# Fitting a minibinder to a DUF4351 helical surface

How does a small protein cover a greasy patch with charged residues around it? Burying nonpolar atoms is generally favorable, but stripping water from an unpaired charge is costly. The DUF4351 domain-containing protein from Nonomuraea poses this problem for a 70-residue minibinder.

Target sequence: MGMQTYPYQGEYAESLLAEGEARGEAKGLLKILGVRGIAVPDEVRERIMACEDPAVVDGWLDRAFTVDSVEELFA

Starting binder: MDAIDRLIEVAEKEPEKSFAERILLKYLKAAKKNGGNAKKILSKELLKFFAENIDSERIRELIEEVAEEL

Backbone model:
């Protein structure tokens, strides 16, 4: 009957997991751009982190390893 | 088959990849595509980042092998 740890609600937990998937990819994307020395304006960083669709971020990741600027991610 | 090719093969066979595994796979493929000079794209710092975020022991071992070749 221990209620001191209140686990996630079912629907809420599913929503957090979906957001976590996109966020994980976004963190990876930003890390890669940082290691490559690509400048990422705050506006672009916020756009990347705000994206909730892992498939969209996945498309950006495909380009992140070879682009010379962040604008090329979105082309 | 070098360590990069083995890592790609193992990662592609995962039926339900984690985010880190998907990103790693894209990273390795981009490195191979870049004229075969994977060392220009790969870095030990990024490989360590992937190893810290992937649960598969097999994949972590292969990441370490790739890093040793750098």
């Amino acid at each position: 009957m221990g209620m001191q740890t209140y686990p996630y609600q079912g629907e809420y937990a599913e929503s957090l997991l979906a957001e976590g998937e996109a966020r994980g990819e976004a963190k990876g994307l930003l890390k890669i751009l940082g290691v490559r020395g690509i400048a990422v304006p705050d506006e672009v960083r916020e756009r990347i982190m705000a994206c909730e669709d892992p498939a969209v971020v996945d498309g950006w990741l495909d380009r992140a390893f070879t682009v010379d600027s962040v604008e090329e991610l979105f082309a | 088959m070098d360590a990069i090719d083995r890592l790609i093969e193992v990662a592609e066979k995962e039926p339900e990849k984690s985010f880190a595994e998907r990103i790693l796979l894209k990273y390795l493929k981009a490195a191979k595509k870049n004229g075969g000079n994977a060392k220009k794209i790969l870095s030990k710092e990024l490989l360590k980042f992937f190893a810290e975020n992937i649960d598969s022991e097999r994949i972590r071992e292969l990441i370490e092998e790739v890093a040793e070749e750098l």

All structures and binding effects described here are computed predictions, not measurements.

The target offers nonpolar I32, V35, L61 and F65, flat spots at G24 and G28, acidic E25, D58 and D62, and basic K31 and R36. The binder meets it with F19, R22, I23, K26, Y27 and A30 on helix 2, and E45, L46 and F49 on helix 3. Each design applies swaps to the running best, initially the starting binder.

## Design 1: F49Y

The F49Y variant's predicted affinity is about the same as that of the running best. On helix 3, either ring lies against target G28, and the added hydroxyl finds no partner. Binder R22 gains a salt bridge to target E21 without evident benefit, and the swap is dropped.

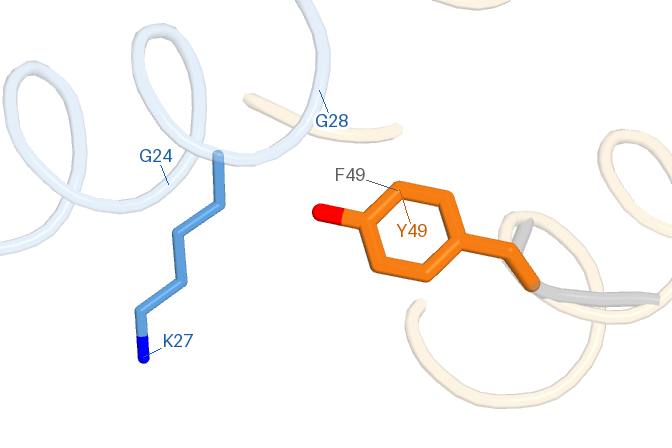
F49Y near target G24, K27 and G28, with the old binder laid onto the new pose (old side chain gray, new orange, target residues blue). Here and below, any dashes link polar atoms that lie close in one sampled model; the discussion ignores those that don't recur across predictions.

## Design 2: R22S and F49Y

When R22S and F49Y are introduced, modelled binding holds steady. Serine gives up the salt bridges from binder R22 to target E25 and D58, the ring at 49 shifts from target G28 to K31, and binder F19 leaves target G20. Those bridges seem dispensable in this combination. Neither swap is kept.

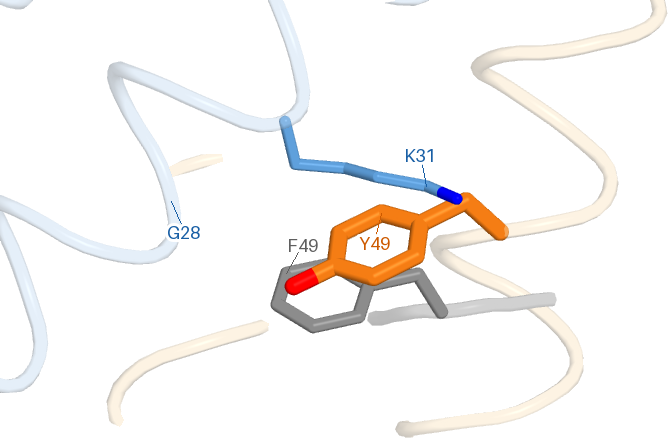
F49Y beside target G28 and K31.

## Design 3: I41E and E45Q

The interface after I41E and E45Q is predicted to be about as stable as before. Binder loop residue 41 loses its faint contact with target F65, while residue 45 trades a salt bridge to target K31 for packing against V35. The changes may be minor or may cancel, and both are set aside.

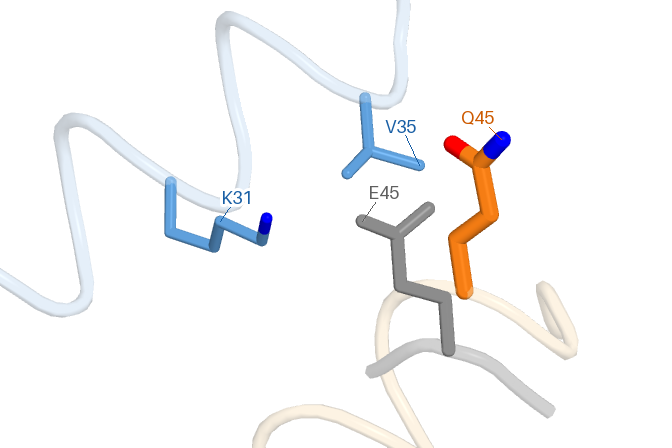
E45Q beside target K31 and V35.

## Design 4: E45D

E45D is computed to be unfavorable for binding and is discarded. Aspartate keeps the charge that pairs with target K31 but is one carbon shorter and less suited to a helix. Either difference could matter, though the variant cannot be placed reliably enough to tell.

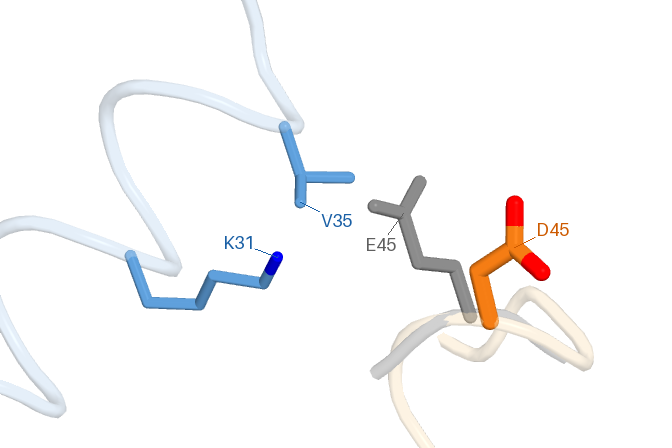
E45D near target K31 and V35, with the variant laid onto the earlier pose.

## Design 5: K26H

Given K26H, the binder is expected to bind the target worse. On helix 2, K26 bridges target D58 and D62 and rests against F65. Histidine, shorter and mostly neutral, probably cannot replace those charge pairs, although its placement is uncertain. Lysine stays.

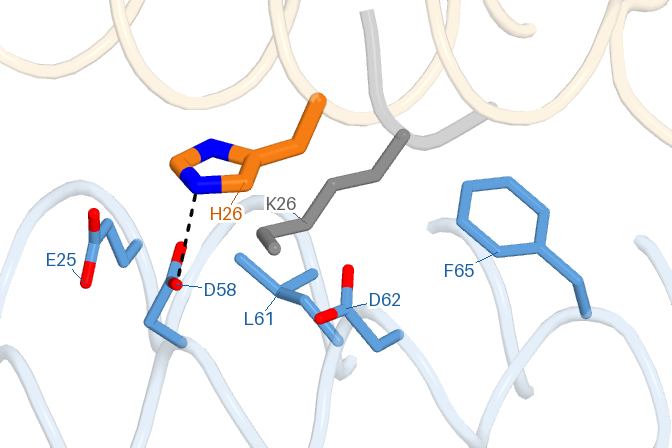
K26H among target E25, D58, L61, D62 and F65.

## Design 6: K26N and L46M

With K26N and L46M, the binder is predicted to underperform the running best. Asparagine removes the charge facing target D58 and D62, while methionine replaces a leucine seated against target K31, I32 and V35. No dependable pose emerges. The lost charge is a plausible cause, but neither swap is isolated, and neither is kept.

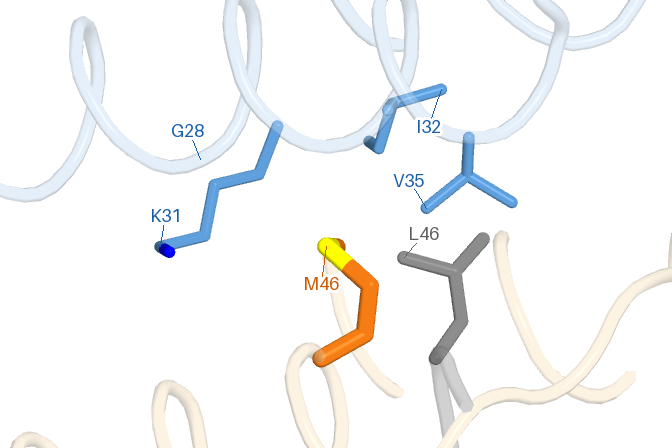
L46M among target G28, K31, I32 and V35.

## Design 7: K26V and F49S

The K26V and F49S variant's computed affinity is lower than that of the running best. Valine cannot pair with the target's aspartates, and serine removes the ring covering target G28. Either loss could be responsible, and the binding geometry is unresolved. Both swaps are dropped.

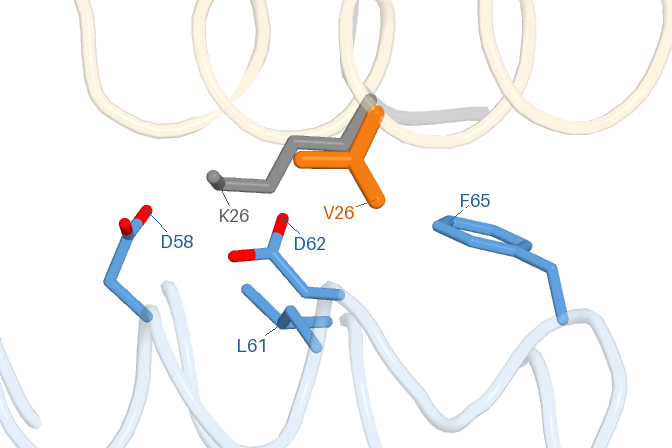
K26V near target D58, L61, D62 and F65, with the variant laid onto the earlier pose.

## Design 8: E45L

When E45L is introduced, predicted binding is little changed. Leucine forfeits the salt bridge to target K31 and makes no lasting contact in its place, suggesting that this bridge contributes little. The running best stands.

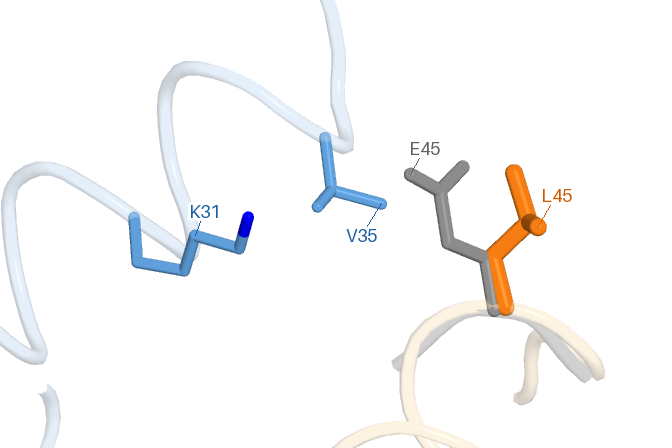
E45L near target K31 and V35.

## Design 9: E45G

After E45G, the modelled interface is plausibly as stable as before. Glycine only grazes target V35, the bridge to K31 is gone, and binder F19 leaves target G20 and E21. If the bridge is expendable, shorter reach alone hardly explains the E45D result. Glycine is not adopted.

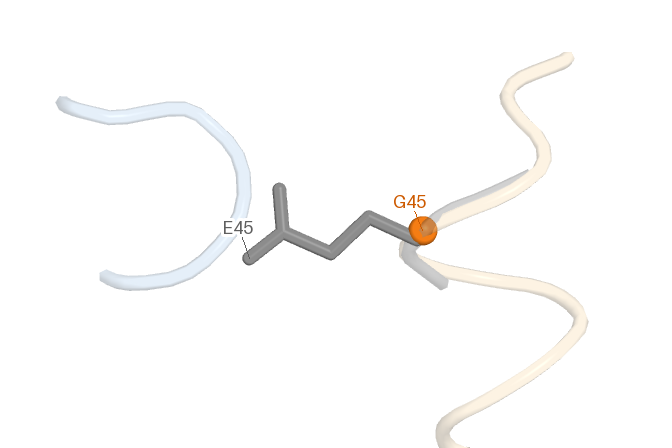
E45G, with the old binder laid onto the new pose and no target residue close enough to draw.

## Design 10: I23L and L46Y

Together, I23L and L46Y are predicted to be unfavorable for binding. Binder I23 sits against target E25 and L61, and L46 against target K31, I32 and V35. Altered branching or a bulky ring might spoil that fit, but without a trustworthy pose the cause stays open. Both are discarded.

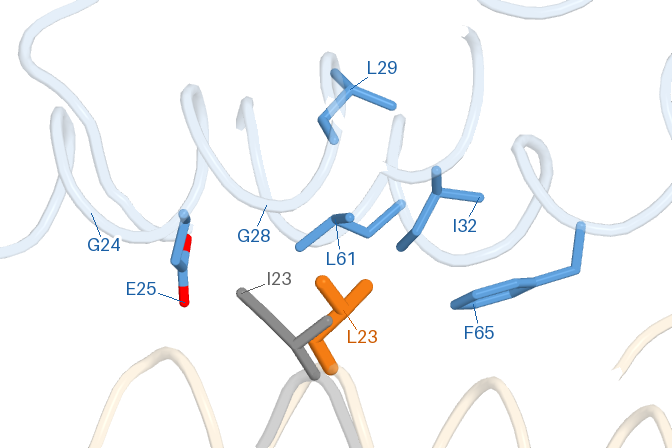
I23L near target G28, I32, L61 and F65, with the variant laid onto the earlier pose.

## Design 11: F19L

Given F19L, the binder is expected to bind the target better. On helix 2, phenylalanine lies over target G20 and E21, whereas leucine settles a helical turn along, on G24 and E25. The smaller side chain may nestle more closely where glycine leaves the target backbone exposed. This becomes the running best.

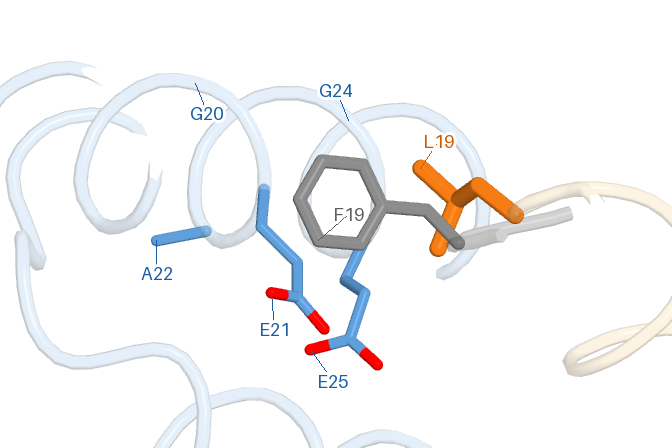
F19L beside target G20, E21, G24 and E25.

## Design 12: K40R

With K40R, the binder is predicted to perform like the running best. Neither side chain at this loop position holds a contact with the target. Binder K26 loses its packing against target D62, and binder A30 leaves target F65, at no apparent cost. The swap is dropped.

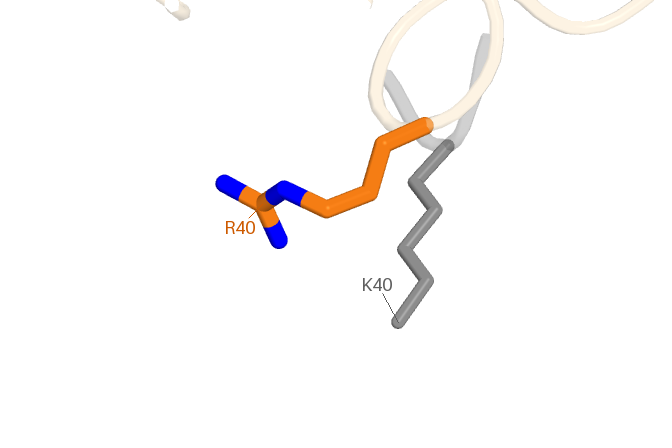
K40R, with the old binder laid onto the new pose and no target residue near enough to show.

## Design 13: Y27A

The Y27A variant's predicted affinity is far higher than that of the running best. Alanine on helix 2 still touches target F65, as tyrosine does. Meanwhile, binder I23 gains contacts with target G28, I32 and F65, although binder L46 loses I32.

A reasonable inference is that the tyrosine ring props the surfaces apart, and trimming it lets a neighbor sink into the nonpolar patch. Y27A joins F19L in the running best.

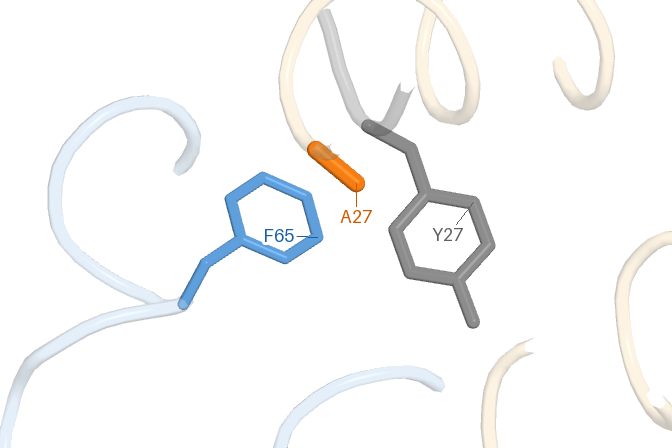
Y27A beside target F65.

## Design 14: L19Q

When L19Q is introduced, computed binding holds steady. Binder L19 now only brushes target G24, while glutamine hydrogen-bonds to that residue's backbone. The bond may merely repay the cost of shedding water, and binder K40 also approaches the like-charged target R36. Leucine stays.

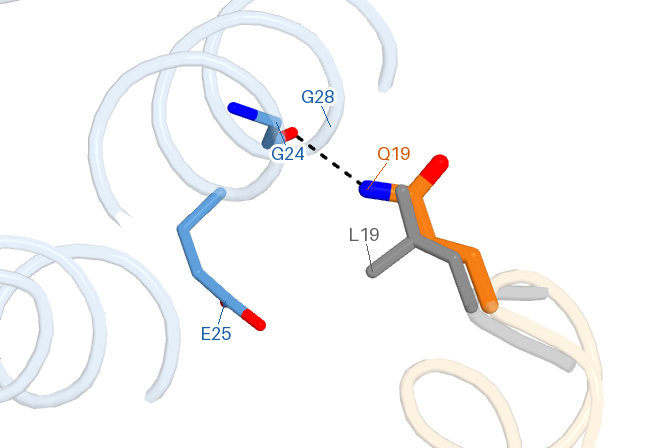
L19Q beside target G24, E25 and G28.

## Design 15: K26E

The interface after K26E is predicted to be less stable. Glutamate still lies against target L61 and F65, but puts a negative charge beside D58 and D62, where lysine forms salt bridges. Among other shifts, binder R22 loses its bridge to target E25.

Every variant tried at 26 gives up lysine's positive charge and fares worse, which suggests that packing alone is insufficient here. K26 remains.

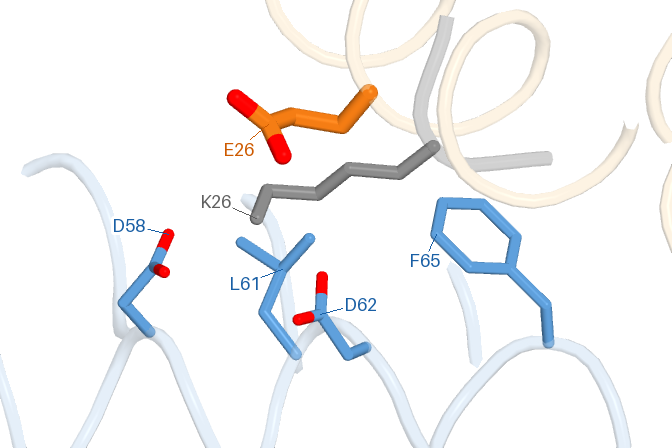
K26E among target D58, L61, D62 and F65.

## Design 16: E45P and L46M

Together, E45P and L46M are computed to be favorable for binding. Proline just skims target V35, as glutamate does by this stage. Methionine keeps leucine's contacts with target V35 and F65 and extends to I32 and R36. Binder F50 also reaches target F65, while binder I41 leaves target T66 and binder K40 nears target R36.

Flexible methionine may fill the patch better, and proline may adjust the early part of helix 3. Neither earns sole credit, and both are carried forward. L46M also appears in the rejected design 6, so a pair's result need not condemn each member.

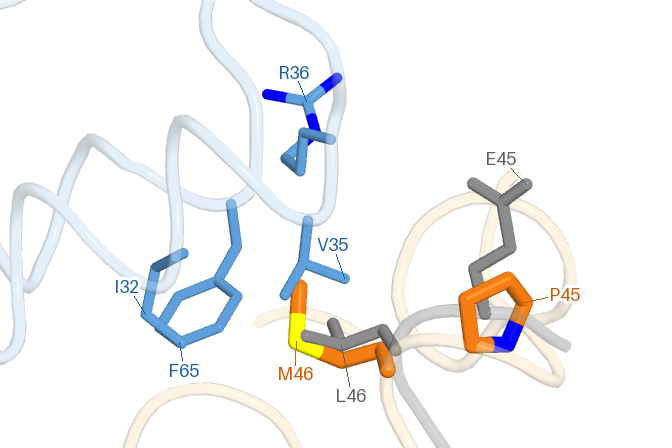
L46M and E45P near target I32, V35, R36 and F65.

## Design 17: E16P

Given E16P, the binder is expected to bind the target far worse. This loop position has no lasting target contact before or after, yet binder M46 and F50 both lose target F65. Local contacts do not explain this; proline's restricted backbone may disturb how the helices sit. The swap is discarded.

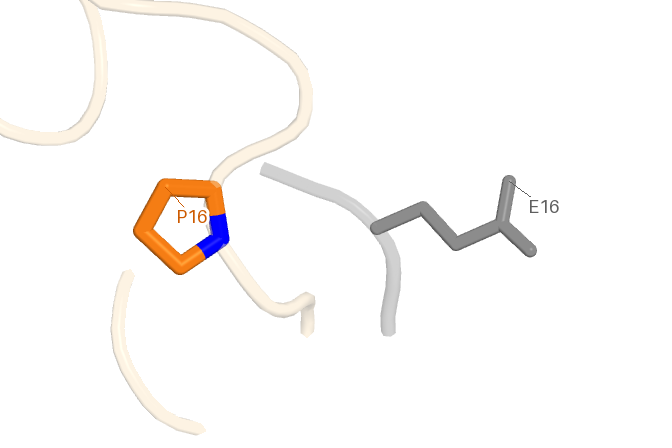
E16P, with the old binder laid onto the new pose and no target residue within drawing range.

## Design 18: K33A

With K33A, the binder is predicted to match the running best. Neither lysine nor alanine at this helix 2 position engages the target, and both suit a helix. The swap is not kept.

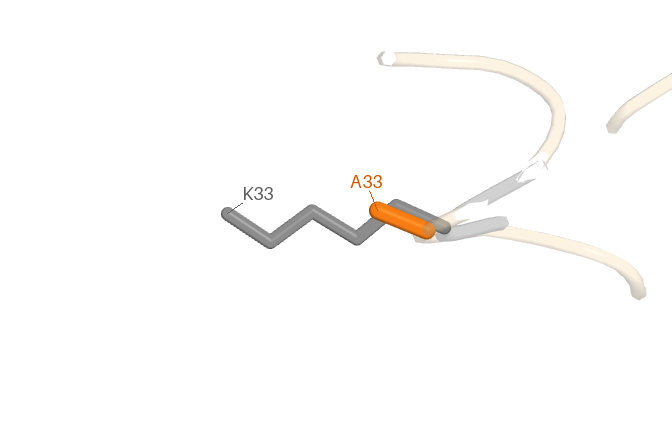
K33A, with no target residue close enough to draw.

## What this target wants

The best design overall is design 16, carrying F19L, Y27A, E45P and L46M. It is predicted to bind far better than the start, with a confidently modelled interface.

Final sequence: MDAIDRLIEVAEKEPEKSLAERILLKALKAAKKNGGNAKKILSKPMLKFFAENIDSERIRELIEEVAEEL

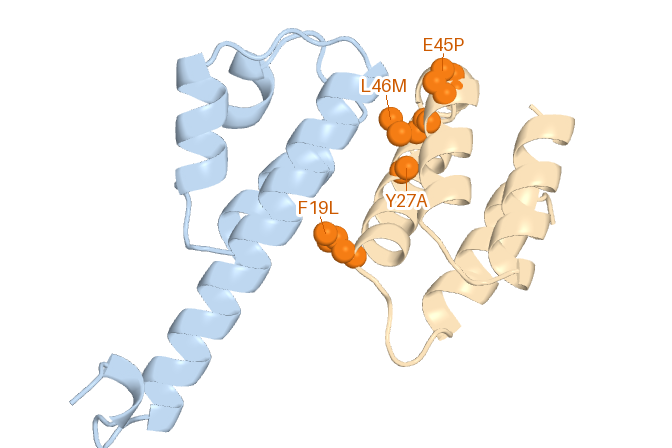
The final complex, with the target pale blue, the binder pale orange and side chains that differ from the start as orange spheres.

The predictions favor a closely fitted nonpolar center. Binder I23, I41, M46, F49 and F50 together cover target I32, V35, L61 and F65. Position 27 does much better with a small alanine than with tyrosine, and position 19 prefers leucine to phenylalanine near target G24, with glutamine tolerated.

Among the charges, the predictions most clearly favor binder K26, facing target D58 and D62. Binder R22 pairs with target E25 but appears less critical, and binder K40 pairs with target D68 despite lying near R36. Position 45 needs no salt bridge, and proline there is favored in company with M46.

The modelled results argue against removing or reversing the charge at binder position 26, restoring tyrosine at 27, placing aspartate at 45, combining I23L with L46Y, or putting proline at 16, even though that loop position makes no steady contact with the target.